# Reshaping a minibinder against an Apibacter monooxygenase

The target was a monooxygenase from Apibacter, possibly a single domain of the enzyme. Its binding site combined a strand, neighbouring loops and the faces of two helices, mixing hydrophobic side chains with charges and accessible backbone.

Target sequence: MILIQLSFDFPPSMMGEELVKVGKDLADSINNEAGFISKIWTENPETGKAGGIYLFENKETAENYMDMHAKRIQGLGIEKFDVQYFSVNETLSKINRGI

Starting minibinder, 85 residues: SEYEYFVEFEKENGRYKVYLYRKPIGDDSDDYEELPPQYFSLRMVELIIAHVYLRRQIRLNKKGKKRRKYERMLEELRRMMSGLM

Predicted starting complex, target first:
Amino acid sequence: MILIQLSFDFPPSMMGEELVKVGKDLADSINNEAGFISKIWTENPETGKAGGIYLFENKETAENYMDMHAKRIQGLGIEKFDVQYFSVNETLSKINRGI
Amino acid sequence: SEYEYFVEFEKENGRYKVYLYRKPIGDDSDDYEELPPQYFSLRMVELIIAHVYLRRQIRLNKKGKKRRKYERMLEELRRMMSGLM
Repeated sequence: MILIQLSFDFPPSMMGEELVKVGKDLADSINNEAGFISKIWTENPETGKAGGIYLFENKETAENYMDMHAKRIQGLGIEKFDVQYFSVNETLSKINRGI
Repeated sequence: SEYEYFVEFEKENGRYKVYLYRKPIGDDSDDYEELPPQYFSLRMVELIIAHVYLRRQIRLNKKGKKRRKYERMLEELRRMMSGLM
């Protein structure tokens, strides 16, 4: 199980309810992606960062999705974003209902 | 959102440095929170400026024909922006 941490600059004025309005279709569509488990949408209007915490079944499906998503983000004028990949400690994470 | 936003920008090295300010809606003080500056392409700057402007106009026009016009324009802007995330 692979966790992706995505972060990028995003205007605080477009966060909150505005993000829900622009992000709903994308949130719906990701449910059909190969290997997708879950996503927590993240935003911090104080730092101007937006992004997500993703869970995928394996590294291949996680990387395939993020490569496609990165191209979409870059094509729309967001050129700087941070992507980090982590293995999930499933035994410990299940104890705390993280998975 | 519970904030009113204000935007200033300057061109820097082929990109745009965007200064964002905000205060809570209904706050009558002259105090604004300065957010860390961000760098965006010209296209994103245009969308940010339009977004901030339309939200303000909707708030200033409580009802009527002007409000409905600005609301439709904001909906169109949101559709254009939907691919940024």

The binder's strands met the target around Asp9 to Ser13, while its two helices reached target Met14, Glu18 and Leu76. Every structure and outcome here was computed, and none was tested experimentally. Each candidate was made from the baseline, the best design so far, and its swaps were kept only if it improved on that baseline.

## Candidate 1

Binder leucine 35 went to glutamate and valine 52 to leucine. Leu35, in a loop, had rested on target Pro12, while Val52, in the first helix, grazed target Ser13. The variant was predicted to be detrimental. No reliable pose emerged; a charge may suit the proline ring poorly, but either swap could have been responsible.

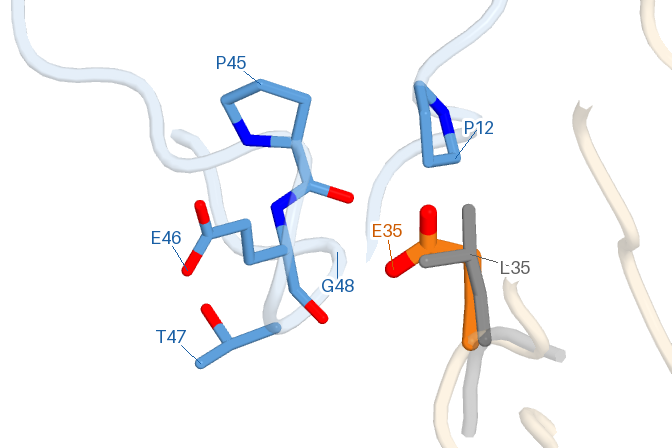
Leucine 35 to glutamate near target Pro12, Pro45 and Glu46, with the old side chain gray, the new one orange and target residues blue. Dashes in these pictures mark polar contacts in a single prediction; only those that persist from model to model count as bonds in the text.

## Candidate 2

In the binder's strands, arginine 22 went to glutamate and glutamine 38 to asparagine. Arg22 had skimmed target Pro45 and Glu46; Gln38 lay against target Asp9 and hydrogen-bonded to the backbone of Phe10 and Gly48. The expected effect was much weaker binding. The complex was uncertain, but asparagine may have fallen short of those bonds, or the new acid repelled target Glu46.

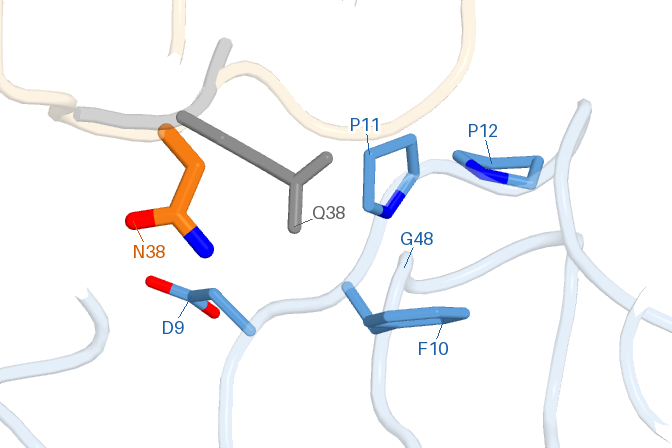
Glutamine 38 to asparagine, overlaid on the baseline pose near target Asp9, Phe10 and Gly48.

## Candidate 3

Binder leucine 35, the loop residue on target Pro12, went to valine alone. In the prediction, this binder fell far below the baseline. It found no dependable placement, perhaps because valine, though still hydrophobic, lacked the reach to cover the proline.

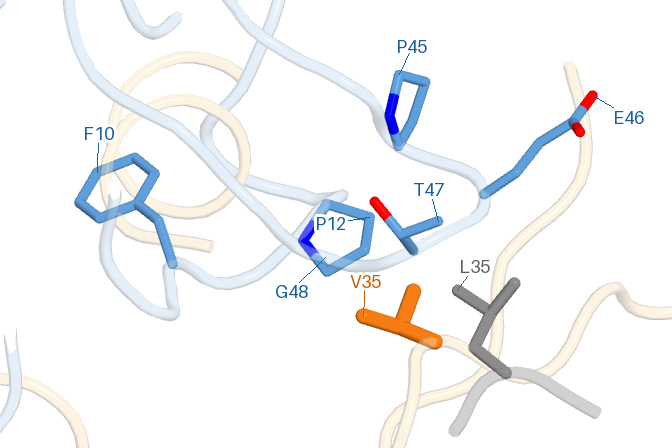
Leucine 35 to valine, overlaid on the baseline pose near target Pro12 and Pro45.

## Candidate 4

Binder arginine 15 went to glutamine and leucine 35 to phenylalanine. Arg15, on the second strand, had sat near the like charge of target Lys80, and Leu35 on target Pro12. The computed verdict was beneficial, and both swaps entered the baseline.

Phe35 spanned target Pro12 and Pro45, while Gln15 made no lasting contact. Aromatic rings stack well on prolines, and removing the arginine may have eased repulsion; either could explain the gain.

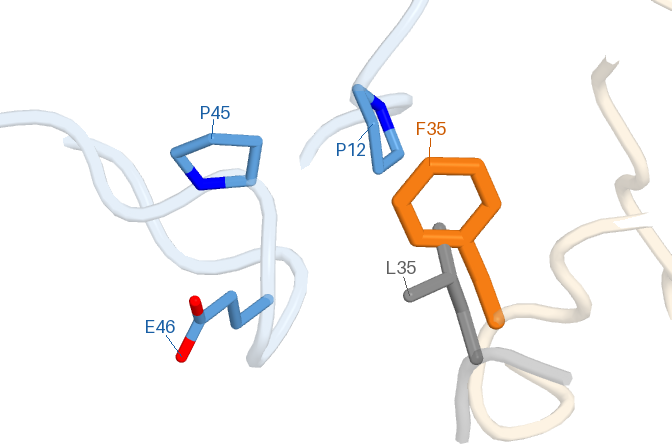
Leucine 35 to phenylalanine beside target Pro12, Pro45 and Glu46.

## Candidate 5

In the binder's first helix, arginine 55 went to tyrosine. It had hydrogen-bonded to the backbone of target Ser13 and leaned on Glu18. Binding was predicted to become far weaker. No convincing pose remained, plausibly because a rigid, neutral ring could not replace a flexible, positive donor beside an acid.

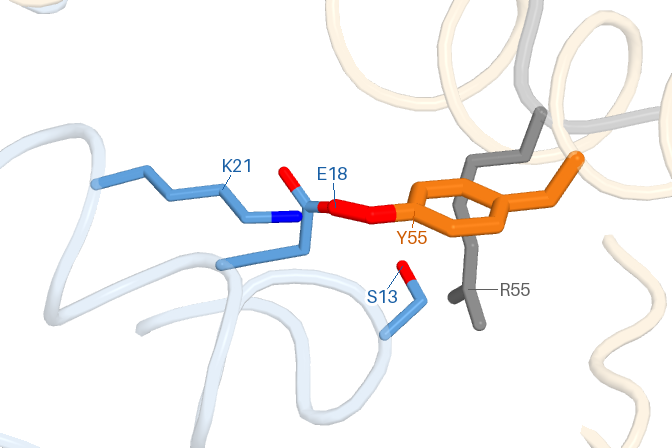
Arginine 55 to tyrosine beside target Ser13, Glu18 and Lys21.

## Candidate 6

Binder arginine 78 went to serine and methionine 85 to glutamine. Arg78, in the second helix, had formed a salt bridge with target Glu18 and touched Lys21 and Val22. The terminal Met85 nestled against target residues including Phe8, Leu19 and Trp41. As modelled, the binder badly underperformed the baseline. Its placement was unclear; a lost salt bridge and a polar amide among hydrophobic neighbours were both possible causes.

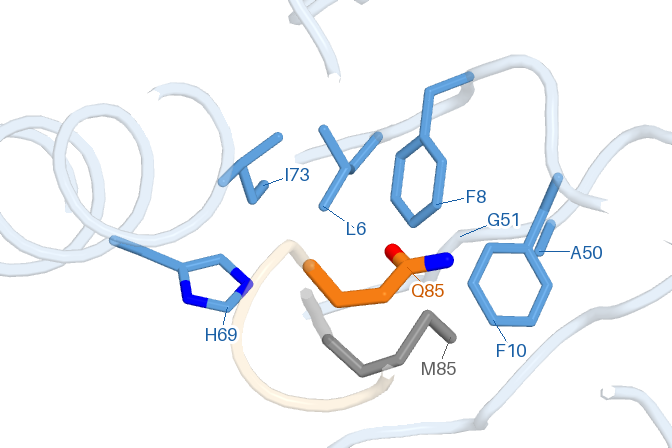
Methionine 85 to glutamine, overlaid on the baseline pose near target Phe8, Phe10 and His69.

## Candidate 7

In the binder's second helix, methionine 80 went to phenylalanine and leucine 84 to glutamine. Met80 had brushed target Leu76, while Leu84 sat against target Phe10, Leu76 and Ile78. The predicted verdict was strongly detrimental. No pose could be trusted. Glutamine probably suited that greasy patch poorly, although the added ring may also have interfered.

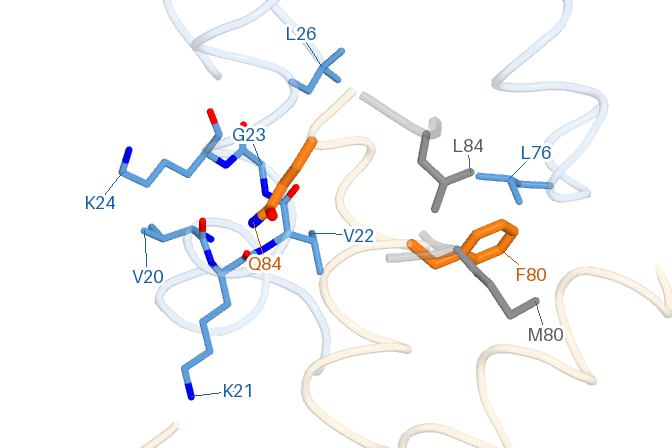
Leucine 84 to glutamine and methionine 80 to phenylalanine, overlaid on the baseline pose with target Val22, Leu26 and Leu76.

## Candidate 8

Binder leucine 47 went to alanine and methionine 81 to valine, one in each helix. Leu47 had just reached target Met14 and Leu76, and Met81 pressed against target Phe10 and Met14. Binding was expected to weaken sharply. The binder had no settled position, perhaps because shortening both side chains left the hydrophobic interface underfilled.

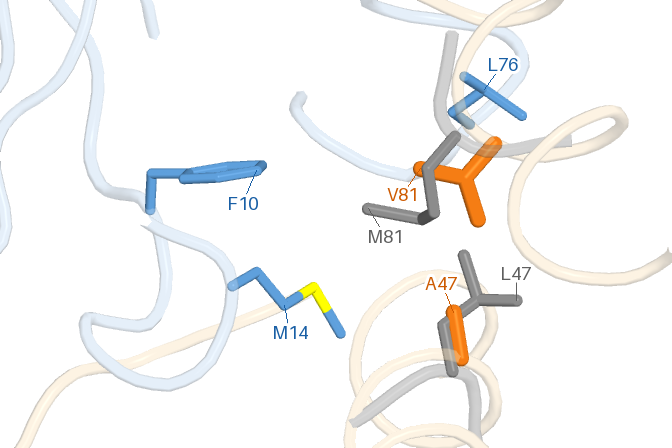
Methionine 81 to valine and leucine 47 to alanine, overlaid on the baseline pose near target Phe10, Met14 and Leu76.

## Candidate 9

Binder phenylalanine 40 went to tyrosine and leucine 47 to aspartate. Phe40, on the third strand, had covered target Asp9, Phe10 and Pro11; Leu47 lightly touched target Met14 and Leu76. The modelled binder trailed the baseline by a wide margin. The geometry was unresolved, but burying either a hydroxyl or a carboxylate could have been costly.

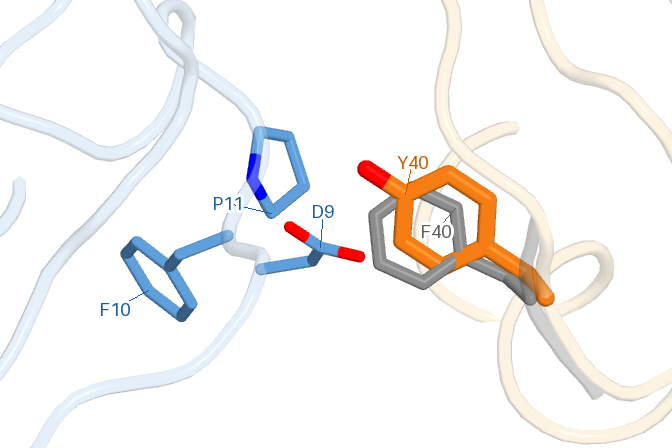
Phenylalanine 40 to tyrosine, overlaid on the baseline pose near target Asp9, Phe10 and Pro11.

## Candidate 10

Binder serine 41 went to leucine and glycine 83 to tryptophan. Ser41, in a loop, had hydrogen-bonded to the backbone of target Gly77, while Gly83, in the second helix, skirted target His69, Arg72, Ile73 and Leu76. The pair was computed to be highly detrimental. No reliable complex formed. Losing the serine hydroxyl may have mattered, as may crowding by tryptophan.

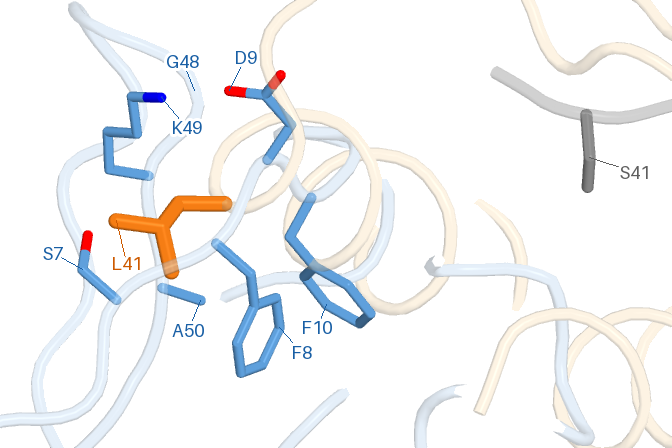
Serine 41 to leucine, overlaid on the baseline pose with target Phe8, Asp9 and Phe10.

## Candidate 11

Binder phenylalanine 40 went to glutamine and isoleucine 48 to valine. Phe40 had lain across target Asp9 to Pro11, and Ile48, in the first helix, against target Pro11 and Met14. The predicted effect was much weaker binding. The pose was doubtful, possibly because both swaps withdrew nonpolar surface from around target Pro11.

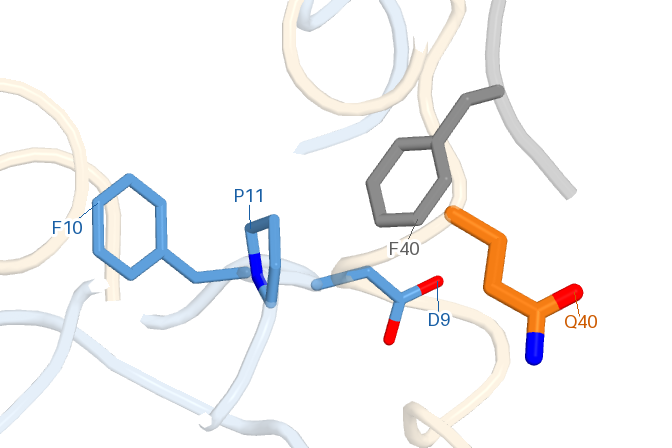
Phenylalanine 40 to glutamine, overlaid on the baseline pose near target Asp9, Phe10 and Pro11.

## Candidate 12

Binder isoleucine 48 went to arginine and arginine 78 to serine. Ile48 had contacted target Pro11 and Met14, while Arg78 paired with target Glu18. This binder was predicted to do far worse than the baseline. It docked unconvincingly; the swaps may have put a charge on a nonpolar patch while removing one that had a partner.

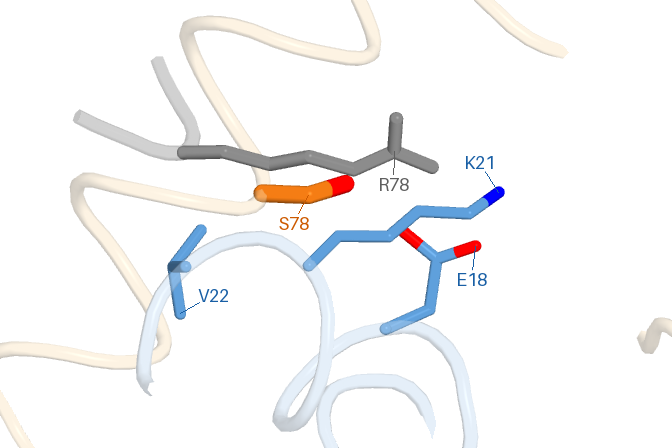
Arginine 78 to serine, overlaid on the baseline pose near target Glu18, Lys21 and Val22.

## Candidate 13

In the binder's first helix, histidine 51 went to leucine. Its ring had touched target Met14 and Glu18, hydrogen-bonding to the latter. The modelled verdict was detrimental. No clear pose resulted, but leucine cannot make that bond, suggesting that hydrophobic contact alone was insufficient here.

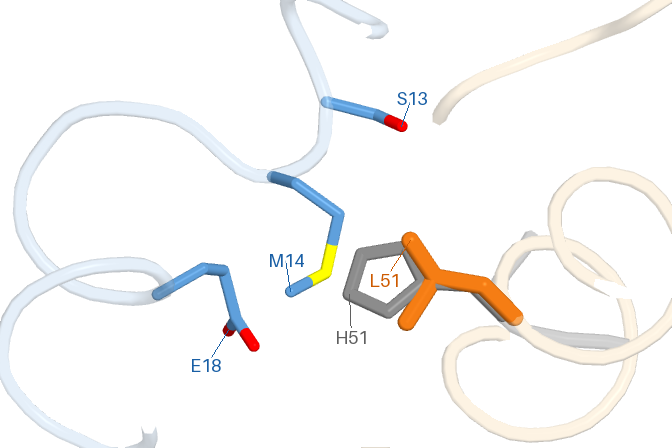
Histidine 51 to leucine beside target Ser13, Met14 and Glu18.

## Candidate 14

In the same binder helix, leucine 47 went to phenylalanine. Leucine had made only glancing contact with target Met14 and Leu76. Binding was predicted to become much stronger, and the swap joined the baseline.

Phe47 settled against target Leu76, as did binder Met81. Binder Gln38 and Ser82 gained hydrogen bonds to the backbone of target Phe10 and Val22, respectively, while binder Leu84 left target Phe10 and Ile78. The larger ring probably filled spare room and helped reseat the helices.

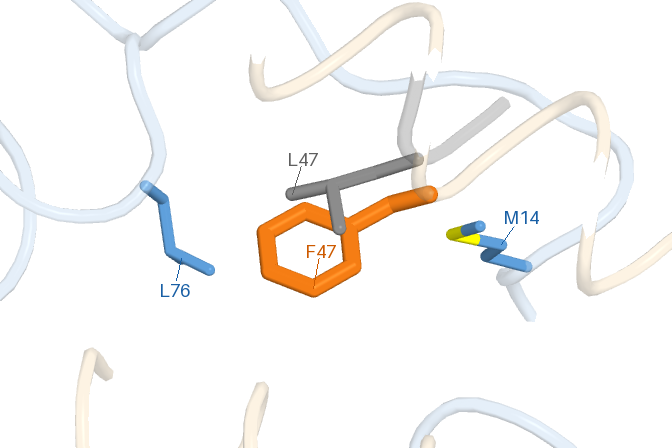
Leucine 47 to phenylalanine beside target Met14 and Leu76.

## Candidate 15

Binder glutamine 15 went back to arginine, and methionine 81 to tyrosine. Gln15 had grazed target Glu79, and Met81 lay on target Met14 and Leu76. In the calculation, the binder underperformed the baseline.

Arg15 found no steady partner. Tyr81 touched target Met14 and Val22, but neither it nor binder Phe47 retained target Leu76. The bulky ring may have disturbed that packing, though the arginine could have contributed.

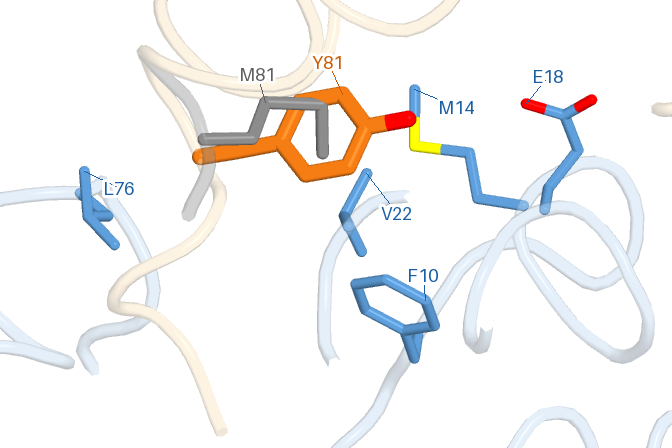
Methionine 81 to tyrosine beside target Met14, Val22 and Leu76.

## Candidate 16

Binder tyrosine 5 went to phenylalanine and arginine 78 to tyrosine. Tyr5, on the first strand, had touched target Ser13; Arg78 bridged to target Glu18 but sat near the positive Lys21. Predicted binding was about the same, so neither swap was kept.

Phe5 still touched target Ser13, and Tyr78 hydrogen-bonded to target Glu18 while resting on Lys21. That bond and reduced repulsion may have offset the lost salt bridge.

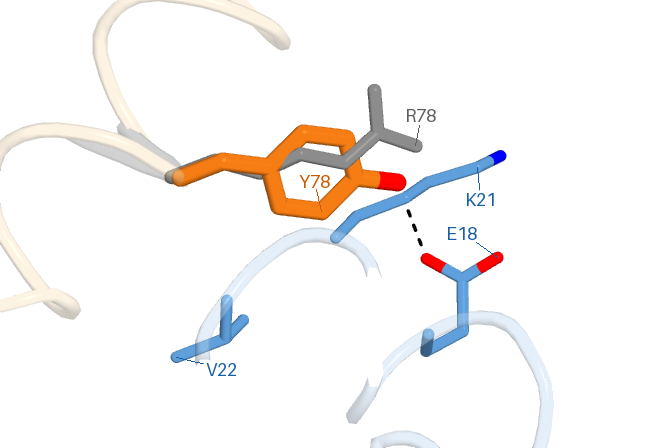
Arginine 78 to tyrosine beside target Glu18, Lys21 and Val22.

## Candidate 17

Binder phenylalanine 40, which covered target Asp9, Phe10 and Pro11, went to glutamate alone. The binder was predicted to fall well short of the baseline. No credible pose remained, likely because the swap removed ring packing and brought an acid near target Asp9.

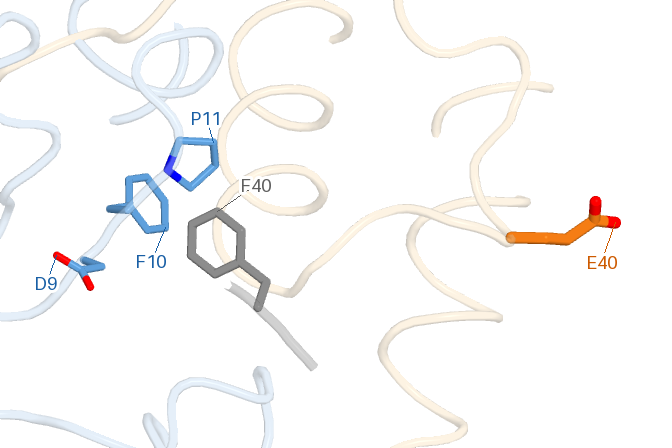
Phenylalanine 40 to glutamate, overlaid on the baseline pose near target Asp9, Phe10 and Pro11.

## Candidate 18

Binder glycine 83 went to glutamate and methionine 85 to leucine. Gly83 now had no persistent contact, while Met85 touched target Val22 and Leu76, its backbone bonding to target His69 and Arg72. The predicted verdict was beneficial, and both swaps were carried forward.

Leu85 lay against target Leu26 and Leu76 and kept the backbone bond to Arg72. Binder Ser41 gained a backbone-to-backbone bond with target Gly77. Leucine may have fitted better, or Glu83, which made no steady target contact, may have stabilized the helix relative to glycine.

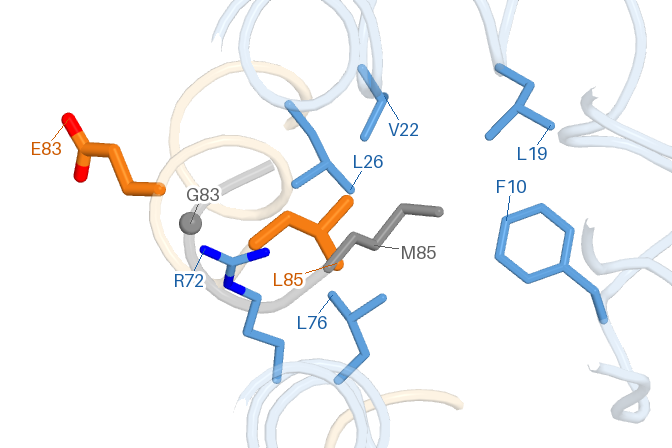
Methionine 85 to leucine and glycine 83 to glutamate, with target Leu26, Arg72 and Leu76.

## Candidate 19

Binder serine 41 went to glycine and leucine 85 to phenylalanine. Ser41 had bonded to target Gly77 and touched Glu79, while Leu85 rested on target Leu26 and Leu76. The expected result was far weaker binding. The placement became uncertain; glycine may have loosened the loop while removing its hydroxyl, or phenylalanine may have been too large.

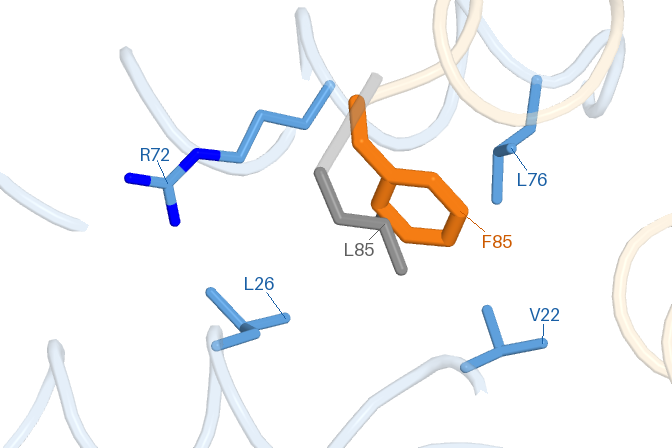
Leucine 85 to phenylalanine, overlaid on the baseline pose near target Leu26, Arg72 and Leu76.

## What the target wants

Candidate 18 was the best design, predicted to be far better than the start, with a confidently modelled interface. It carried the new binder residues Gln15, Phe35, Phe47, Glu83 and Leu85.

Final sequence: SEYEYFVEFEKENGQYKVYLYRKPIGDDSDDYEEFPPQYFSLRMVEFIIAHVYLRRQIRLNKKGKKRRKYERMLEELRRMMSELL

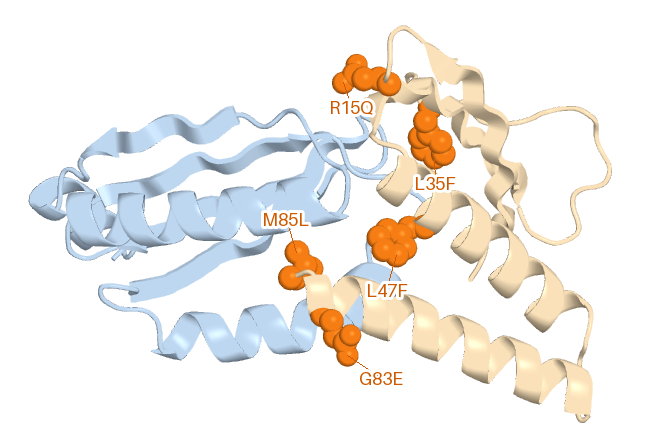
The final complex, with the target pale blue, the binder pale orange and side chains that differ from the start as orange spheres.

The predictions favored aromatic rings on the target's nonpolar patches. The clearest cases were binder Phe47, introduced beside target Leu76, and binder Phe40 over target Asp9 and Phe10, although Phe47 was no longer a steady contact in the final complex. Paired swaps gave more tentative support to binder Phe35 across the target's prolines, to aliphatic side chains at binder positions 48, 81, 84 and 85, and to Gln15 and Glu83.

Around that core, they favored hydrogen-bond donors: binder His51 for target Glu18, binder Arg55 for the backbone of target Ser13 and, less certainly, binder Gln38 and Ser41 for other backbone groups. Binder position 78 appeared to accept arginine or tyrosine, both able to reach target Glu18. The predictions argued against shortening or removing these donors, shrinking the hydrophobic side chains, or placing polar and charged groups on the nonpolar patches. Extra bulk was no general remedy, since designs with new rings at binder positions 55, 80, 81, 83 or 85 all fared worse.